Side-chain preferences of a minibinder against UDP-glucose 4-epimerase

The surface of UDP-glucose 4-epimerase covered by the binder consisted mostly of loops. One stretch combined exposed aromatic rings with several acidic side chains, while another ran from an arginine through glycine and serines to a phenylalanine. The binder, a chain of 63 residues, laid two helices across both. All changes in binding described here were computed from modelled interfaces, and neither structures nor outcomes were measured.

Target sequence: MAYTRVDITENAEKALKELKLKHGSVIFHLSGGCCDGSSPMLLPKEDFYLDESDIFMGEIGGVKFYMNEAQFEYWKHTHLTIDITEGRGSSFSLEIPEGYRFVVKSRLLTKEEEHHFNK

Starting binder sequence: SIEEFIEAVEFLIVLLDFMARQLRRMRKQGPSEEETKDWLRRYRPHLIEDTRRVLEALDRVLN

Co-folded model of the target and the binder:
């Protein structure tokens, strides 16, 4: 029934719940200058200043997810799923000290999704 | 490896882009200079760490 633009895997959601308990109010931002090198970052909400260039993509695990307009132009025909994996990342993302990083998996939108989101 | 170096550089680019974007917004939206400095103090360790990772990865490539 409802269409979503971003979803989260069970494993990533379990990690997110623990991080919310440790850090309080948080947000996701798909950060990076350009291209497919972007990474989802989990940030304290008070560290992030929104403006009109940020696109609200949805809410996963009770956490709002944003990306900037330039990134949206690259990703606008895809559906994003946030997963978690072992590895390193930009040190400012809250999960990195735990030894994991959030990652994005993508697929093309279906015709129904494309019509709904990108009329 | 060269791949490790590229990855470290990409992580630093993500941090720098985030910091630059946020600082421009803070200049427009009006947190005080002291609040901006407090934000910078919170991000200084991340800048140090991600820069160190780049330099260490570069050393491994060159040596």
């Amino acid at each position: 029934m409802a269409y979503t633009r971003v979803d989260i895997t069970e494993n990533a959601e379990k990690a997110l719940k623990e991080l919310k308990l440790k850090h309080g109010s948080v947000i996701f931002h798909l950060s990076g200058g350009c291209c497919d090198g972007s990474s989802p970052m989990l940030l304290p909400k008070e560290d992030f200043y929104l403006d009109e260039s940020d696109i609200f993509m949805g809410e996963i695990g009770g956490v709002k997810f944003y990306m900037n307009e330039a990134q949206f132009e690259y990703w606008k025909h895809t559906h994003l799923t946030i997963d978690i994996t072992e590895g390193r990342g930009s040190s400012f993302s809250l999960e990195i000290p735990e030894g994991y990083r959030f990652v994005v998996k993508s697929r093309l939108l279906t015709k129904e999704e494309e019509h709904h989101f990108n009329k | 490896s060269i791949e490790e170096f590229i990855e470290a550089v990409e992580f630093l680019i993500v941090l720098l882009d985030f910091m630059a974007r946020q600082l421009r917004r803070m200049r427009k939206q009006g947190p005080s200079e002291e609040e901006t400095k407090d934000w910078l103090r919170r991000y200084r360790p991340h800048l140090i760490e991600d820069t160190r990772r780049v330099l260490e990865a570069l050393d491994r490539v060159l040596n």

In the starting model, the binder's first helix set V14, L15 and F18 against target F92 and extended R25 toward target D51 and D54. The second helix met target D47 and S91. Each candidate was compared with the working design, meaning the best variant up to that point. Below, residues belong to the binder unless identified as the target's.

The first candidate combined Q22W with P31I and was predicted to leave binding essentially unchanged. In the first helix, tryptophan still lay against target F48 but lost the glutamine's hydrogen bond to the backbone of target Y49. In the connecting loop, isoleucine touched target Y49 as proline had. Neither edit was kept.

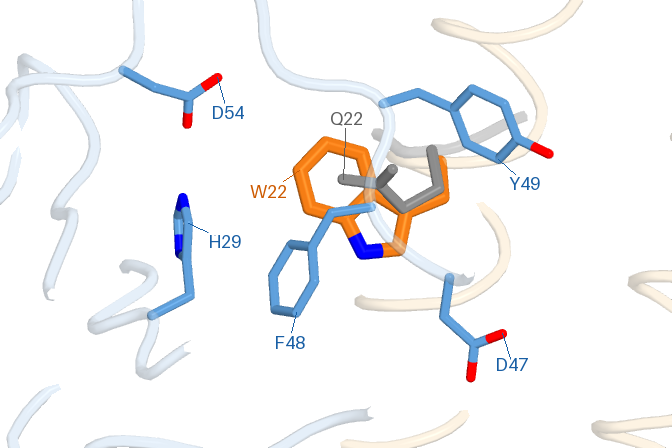
Q22W beside target F48 and Y49, with the old side chain in gray, the new one in orange and target residues in blue. Here and below, any dashes link polar atoms that lie close in one sampled model; some don't hold up in repeat predictions, and the text doesn't count them.

V14W with P31F also made no appreciable difference to predicted binding. The indole at position 14 retained target M41 and reached target S31, S39 and S90, but gave up target F92, so added bulk may simply have exchanged one contact surface for another. F31 stayed against target Y49. The pair was set aside.

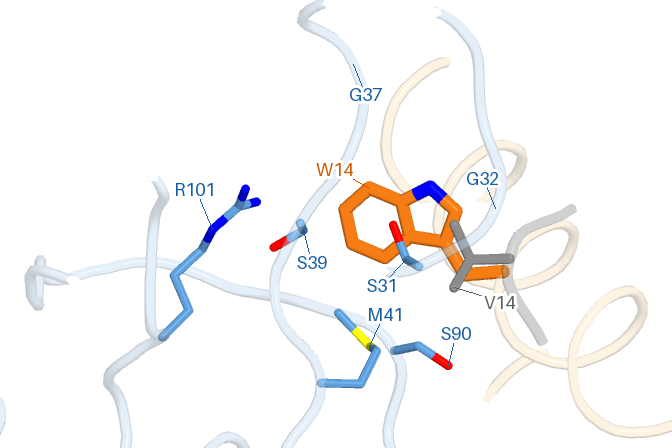
V14W among target S31, S39, M41 and S90.

Pairing F11H with R53A left the predicted stability of the complex about the same. Histidine reproduced the phenylalanine's packing along target R88, G89 and S90, with the backbone hydrogen bond to S90 intact. In the second helix, alanine removed a positive charge near target R88 but also a hydrogen bond to the backbone of target G89, effects that may have cancelled. The working design stood.

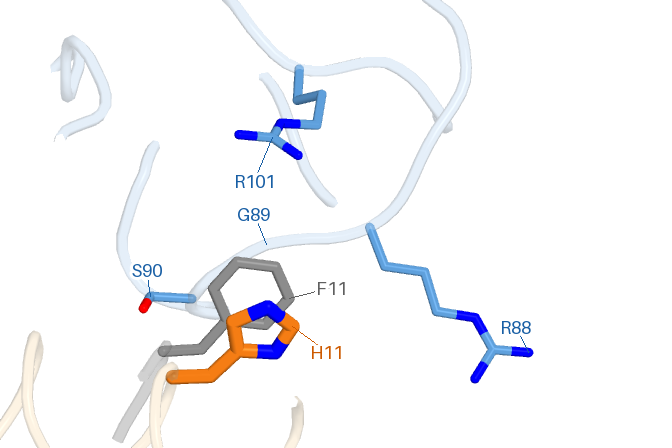
F11H alongside target R88, G89 and S90.

The candidate carrying F18I and R25E was predicted to impair binding severely and was rejected. F18 had rested on target L43, F48 and F92, while R25 had formed salt bridges with target D51 and D54. The edited binder could not be placed reliably, so its contacts were unknown. Charge repulsion and a smaller hydrophobic side chain were both plausible causes.

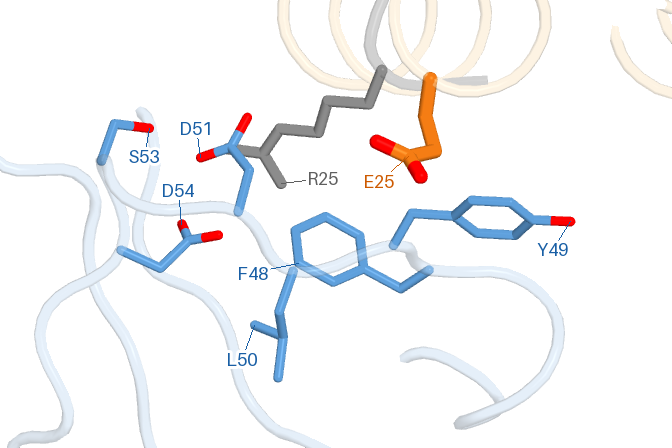
R25E with target Y49, D51, S53 and D54.

H46T, in the second helix, was predicted to destabilize the complex and was not retained. Threonine still touched target S91 and F92, but the histidine's hydrogen bonds to S91 disappeared, as did the backbone bond between F11 and target S90. The shorter, branched side chain probably fitted this serine-rich loop less well.

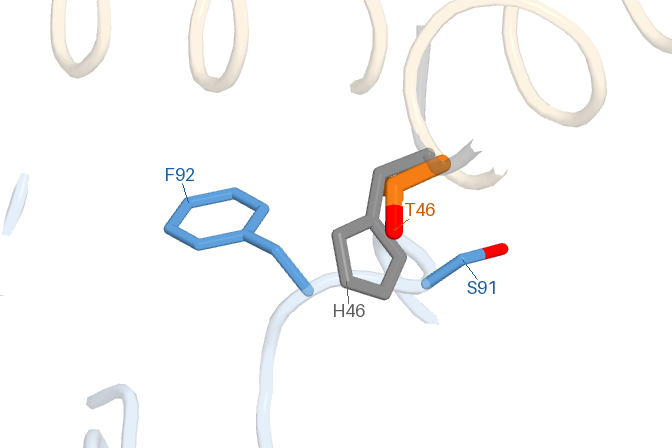
H46T next to target S91 and F92.

F11I alone had a neutral predicted effect on binding. Isoleucine covered the same target residues, R88 to S90, without the backbone hydrogen bond, and D50 shifted its hydrogen bonding from target S91 to S90. An aromatic ring thus seemed dispensable here, although the edit was not carried forward from this candidate.

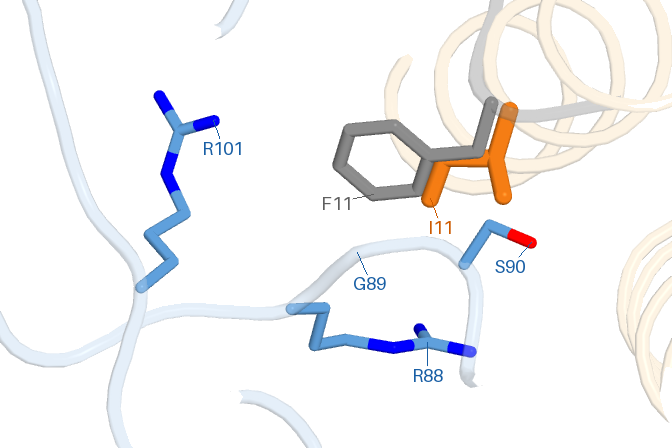
F11I beside target R88, G89 and S90.

The loop edit P31V was predicted to improve binding and entered the working design. Valine kept the contact with target Y49, while E35 gained a hydrogen bond to that tyrosine and W39 settled against target D47. Replacing proline may have let the start of the second helix adjust. Isoleucine and phenylalanine had brought no gain here, however, so either valine's smaller size mattered or their partner edits had masked a benefit.

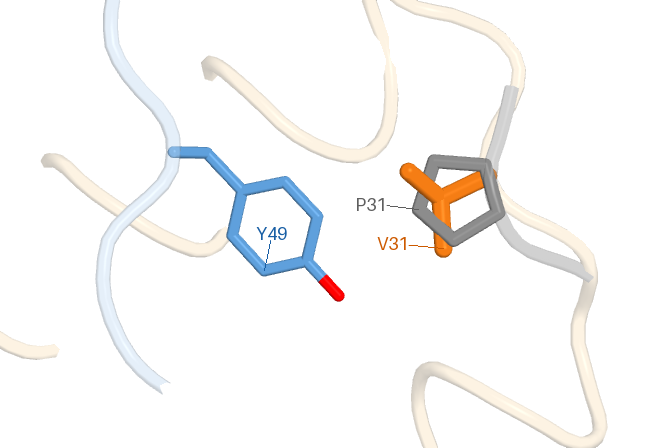
P31V and target Y49.

Together, F18L and M26F were predicted to impair binding. Leucine held on to target F48 and F92 but no longer reached target L43. F26 met target Y49 as methionine had, yet R25 stopped packing against that ring and Y43 lost its hydrogen bond to target D47. Either a less well filled hydrophobic patch or crowding near the tyrosine could have been responsible, and both edits were dropped.

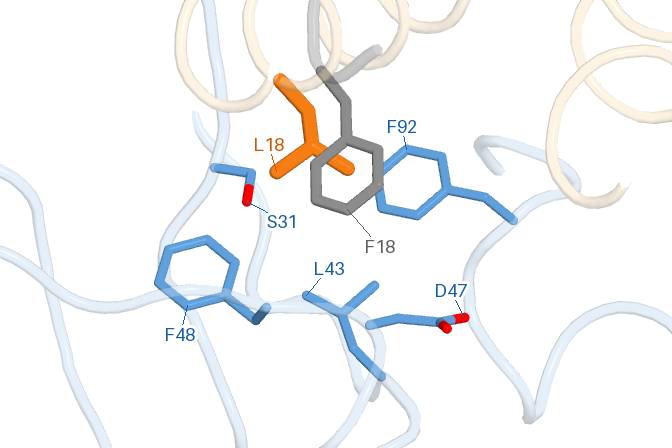
F18L facing target L43, F48 and F92.

R42H combined with H46I was predicted to destabilize the complex greatly and was discarded. At position 42, a salt bridge to target D47 became a hydrogen bond. Isoleucine at 46 stayed against target S91 and F92 but offered no side-chain hydrogen bond to the serine. This echoed H46T, although the share due to each edit could not be separated.

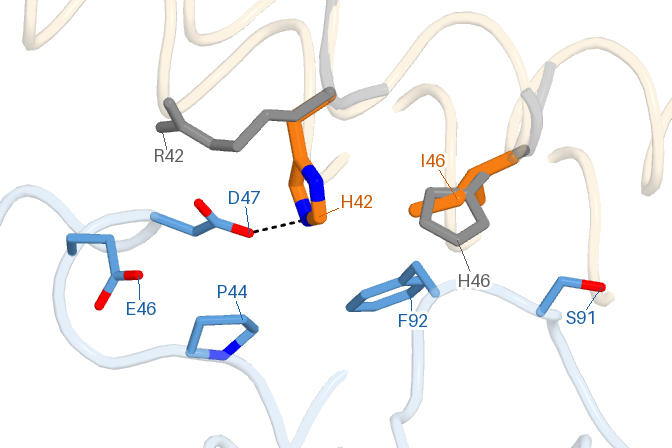
H46I and R42H with target E46, D47, S91 and F92.

For E7N with F18D, the prediction was impaired binding, and neither was adopted. Asparagine gave up the salt bridge between E7 and target R88. Aspartate retained only target F92 from the phenylalanine's hydrophobic partners, and placing a carboxylate in such surroundings probably carried a desolvation cost.

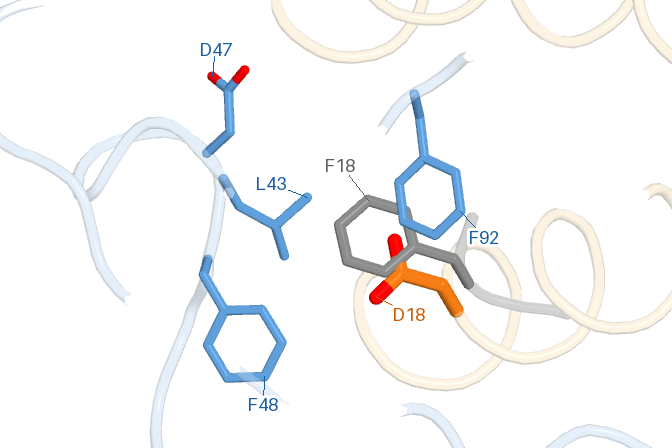
F18D near target L43, D47, F48 and F92.

R21E and Y43Q were jointly predicted to stabilize the complex, and both passed into the working design. Glutamine preserved the hydrogen bond to target D47 while shedding the tyrosine's packing on target D47 and F92. Glutamate lost the arginine's bond to the backbone of target G32 and sat near the similarly charged target D51. These contacts did not explain the gain.

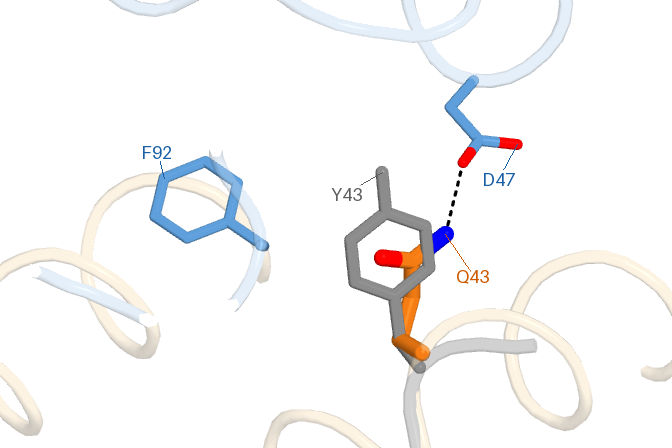
Y43Q with target D47 and F92.

V14A was predicted neither to improve nor to impair binding, and valine was retained. Alanine only grazed target S90 and F92, against which valine had packed, suggesting that these contacts contributed little.

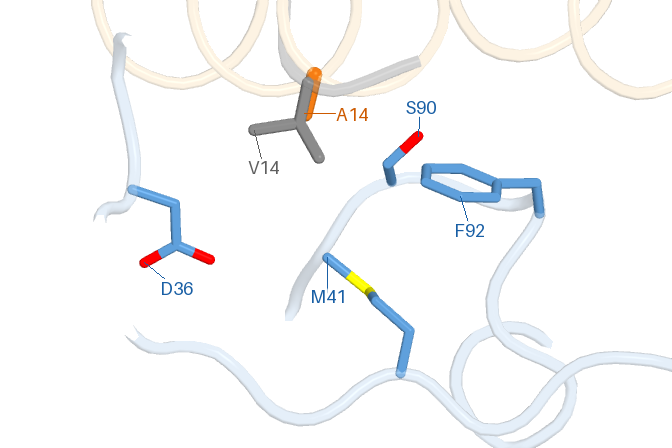
V14A near target M41, S90 and F92.

R25Y was predicted to impair binding sharply and was rejected. Tyrosine lay against target Y49, D51 and D54 and hydrogen bonded to target S53 and N68, but the arginine's salt bridges and its bond to the backbone of target Y49 were gone. A new salt bridge from K28 to target D51 did not compensate. The acidic site appeared to need a well-placed positive charge more than a side chain that merely filled it.

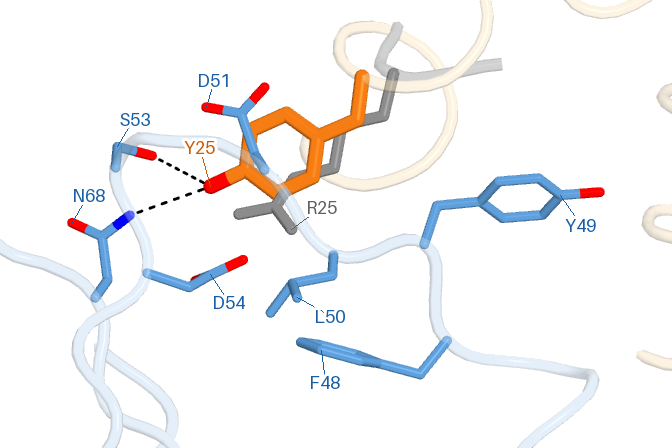
R25Y among target Y49, D51, S53, D54 and N68.

At the same position, R25P was predicted to destabilize the complex heavily, so arginine stayed. Only a touch on target D51 survived from the former network. Proline may also have distorted the helix, but the loss of charge pairing was the explanation it shared with tyrosine.

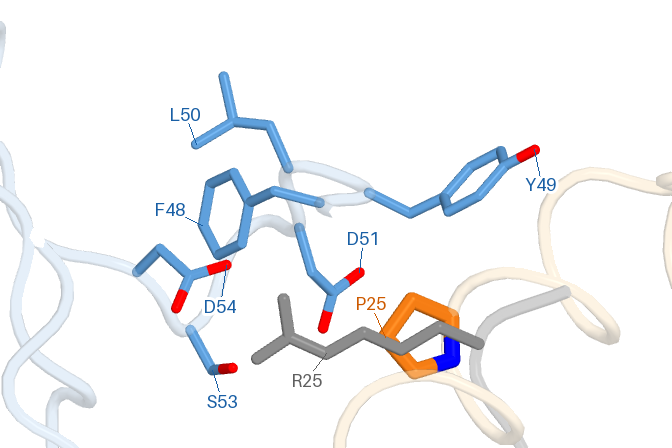
R25P opposite target Y49, D51, S53 and D54.

The combination of F11I and Q22M was predicted to improve binding and became the working design. Methionine traded the hydrogen bond to the backbone of target Y49 for packing on both target F48 and Y49, while I11 lay on target G89 and S90. F18 also regained target F48, and H46 its side-chain bond to target S91. The earlier neutrality of F11I pointed toward the flexible, nonpolar methionine, but that comparison came from a different background and did not settle the credit.

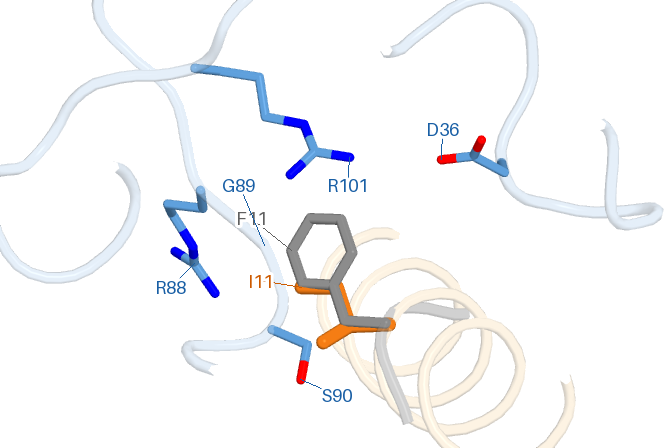
F11I with target D36, R88, G89 and S90.

M26Y with D50T was predicted to impair binding by a wide margin and was not kept. Y26 remained on target Y49, but V31 lost its contact there and Q29 lost its bond to the backbone of target L50. Threonine made no lasting contact where D50 had hydrogen bonded to target S90. Both ends of the interface were disturbed, and either could have accounted for the result.

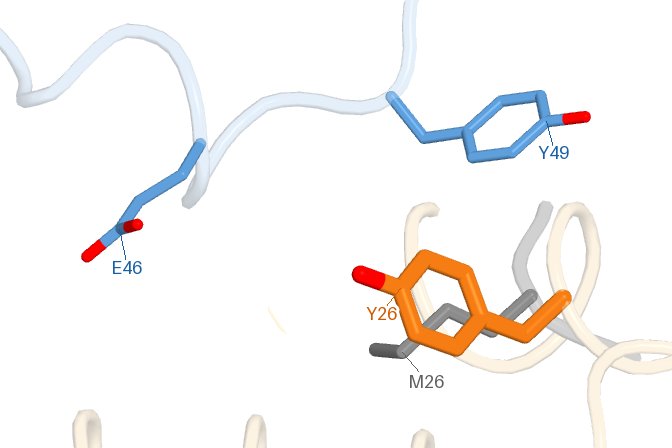
M26Y beside target E46 and Y49.

E35W was predicted to destabilize the complex, leaving glutamate in place. The tryptophan found no consistent partner on the target, so the likely cost was the lost hydrogen bond to target Y49, the same bond that had appeared with P31V.

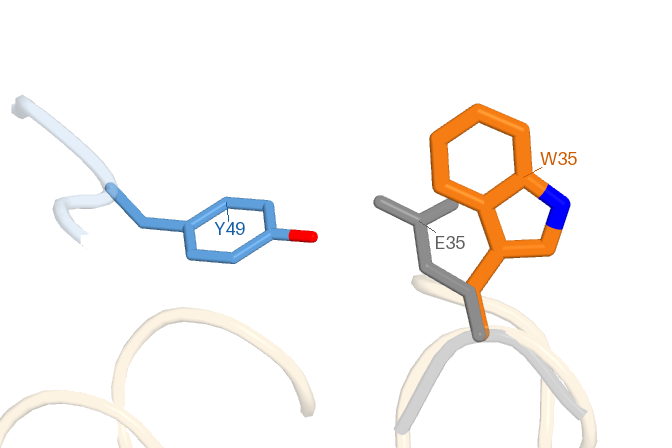
E35W and target Y49.

With V14I, predicted binding stayed level, and the edit was not taken up. Isoleucine kept target F92 and added target D36, in further support of a position tolerant of side-chain size.

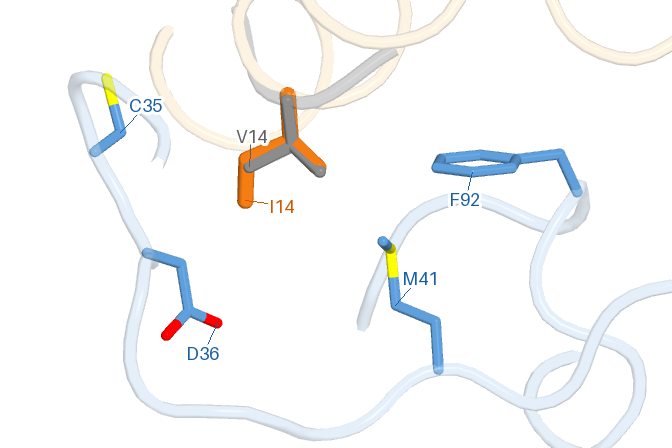
V14I among target C35, D36, M41 and F92.

The best design overall therefore carried F11I, R21E, Q22M, P31V and Y43Q. Its interface was modelled with confidence, and the edits together were predicted to improve binding greatly over the start.

Final binder sequence: SIEEFIEAVEILIVLLDFMAEMLRRMRKQGVSEEETKDWLRRQRPHLIEDTRRVLEALDRVLN

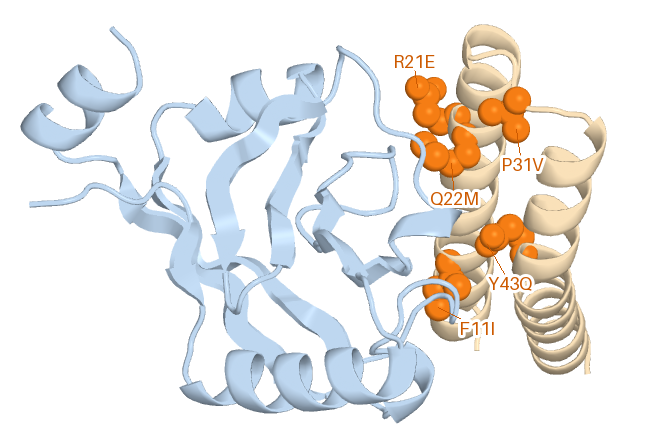
The whole final complex, with the target in pale blue, the binder in pale orange and side chains that differ from the start as orange spheres.

Against this target, the predictions most clearly favored arginine at binder position 25, paired with target D51 and D54. Single edits also supported histidine at 46 for hydrogen bonding to target S91, glutamate at 35 for bonding to target Y49, and valine at 31 beside the same ring. Paired edits argued less directly for phenylalanine at 18 over target F48 and F92, methionines at 22 and 26 around target Y49, arginine at 42 against target D47, aspartate at 50 by target S90 and glutamate at 7 near target R88. E21 and Q43 were favored as a pair for no evident structural reason, while positions 11 and 14 accepted varied side chains.

The predictions disfavored removing the charge at 25, placing β-branched residues at 46 and putting tryptophan at 35. Smaller or charged residues at 18 and aromatic rings at 26 also fared poorly, though only ever in combination with other edits. Overall, they favored a binder that covered the target's aromatic residues with nonpolar side chains while keeping specific polar partners for its acidic and serine-rich loops.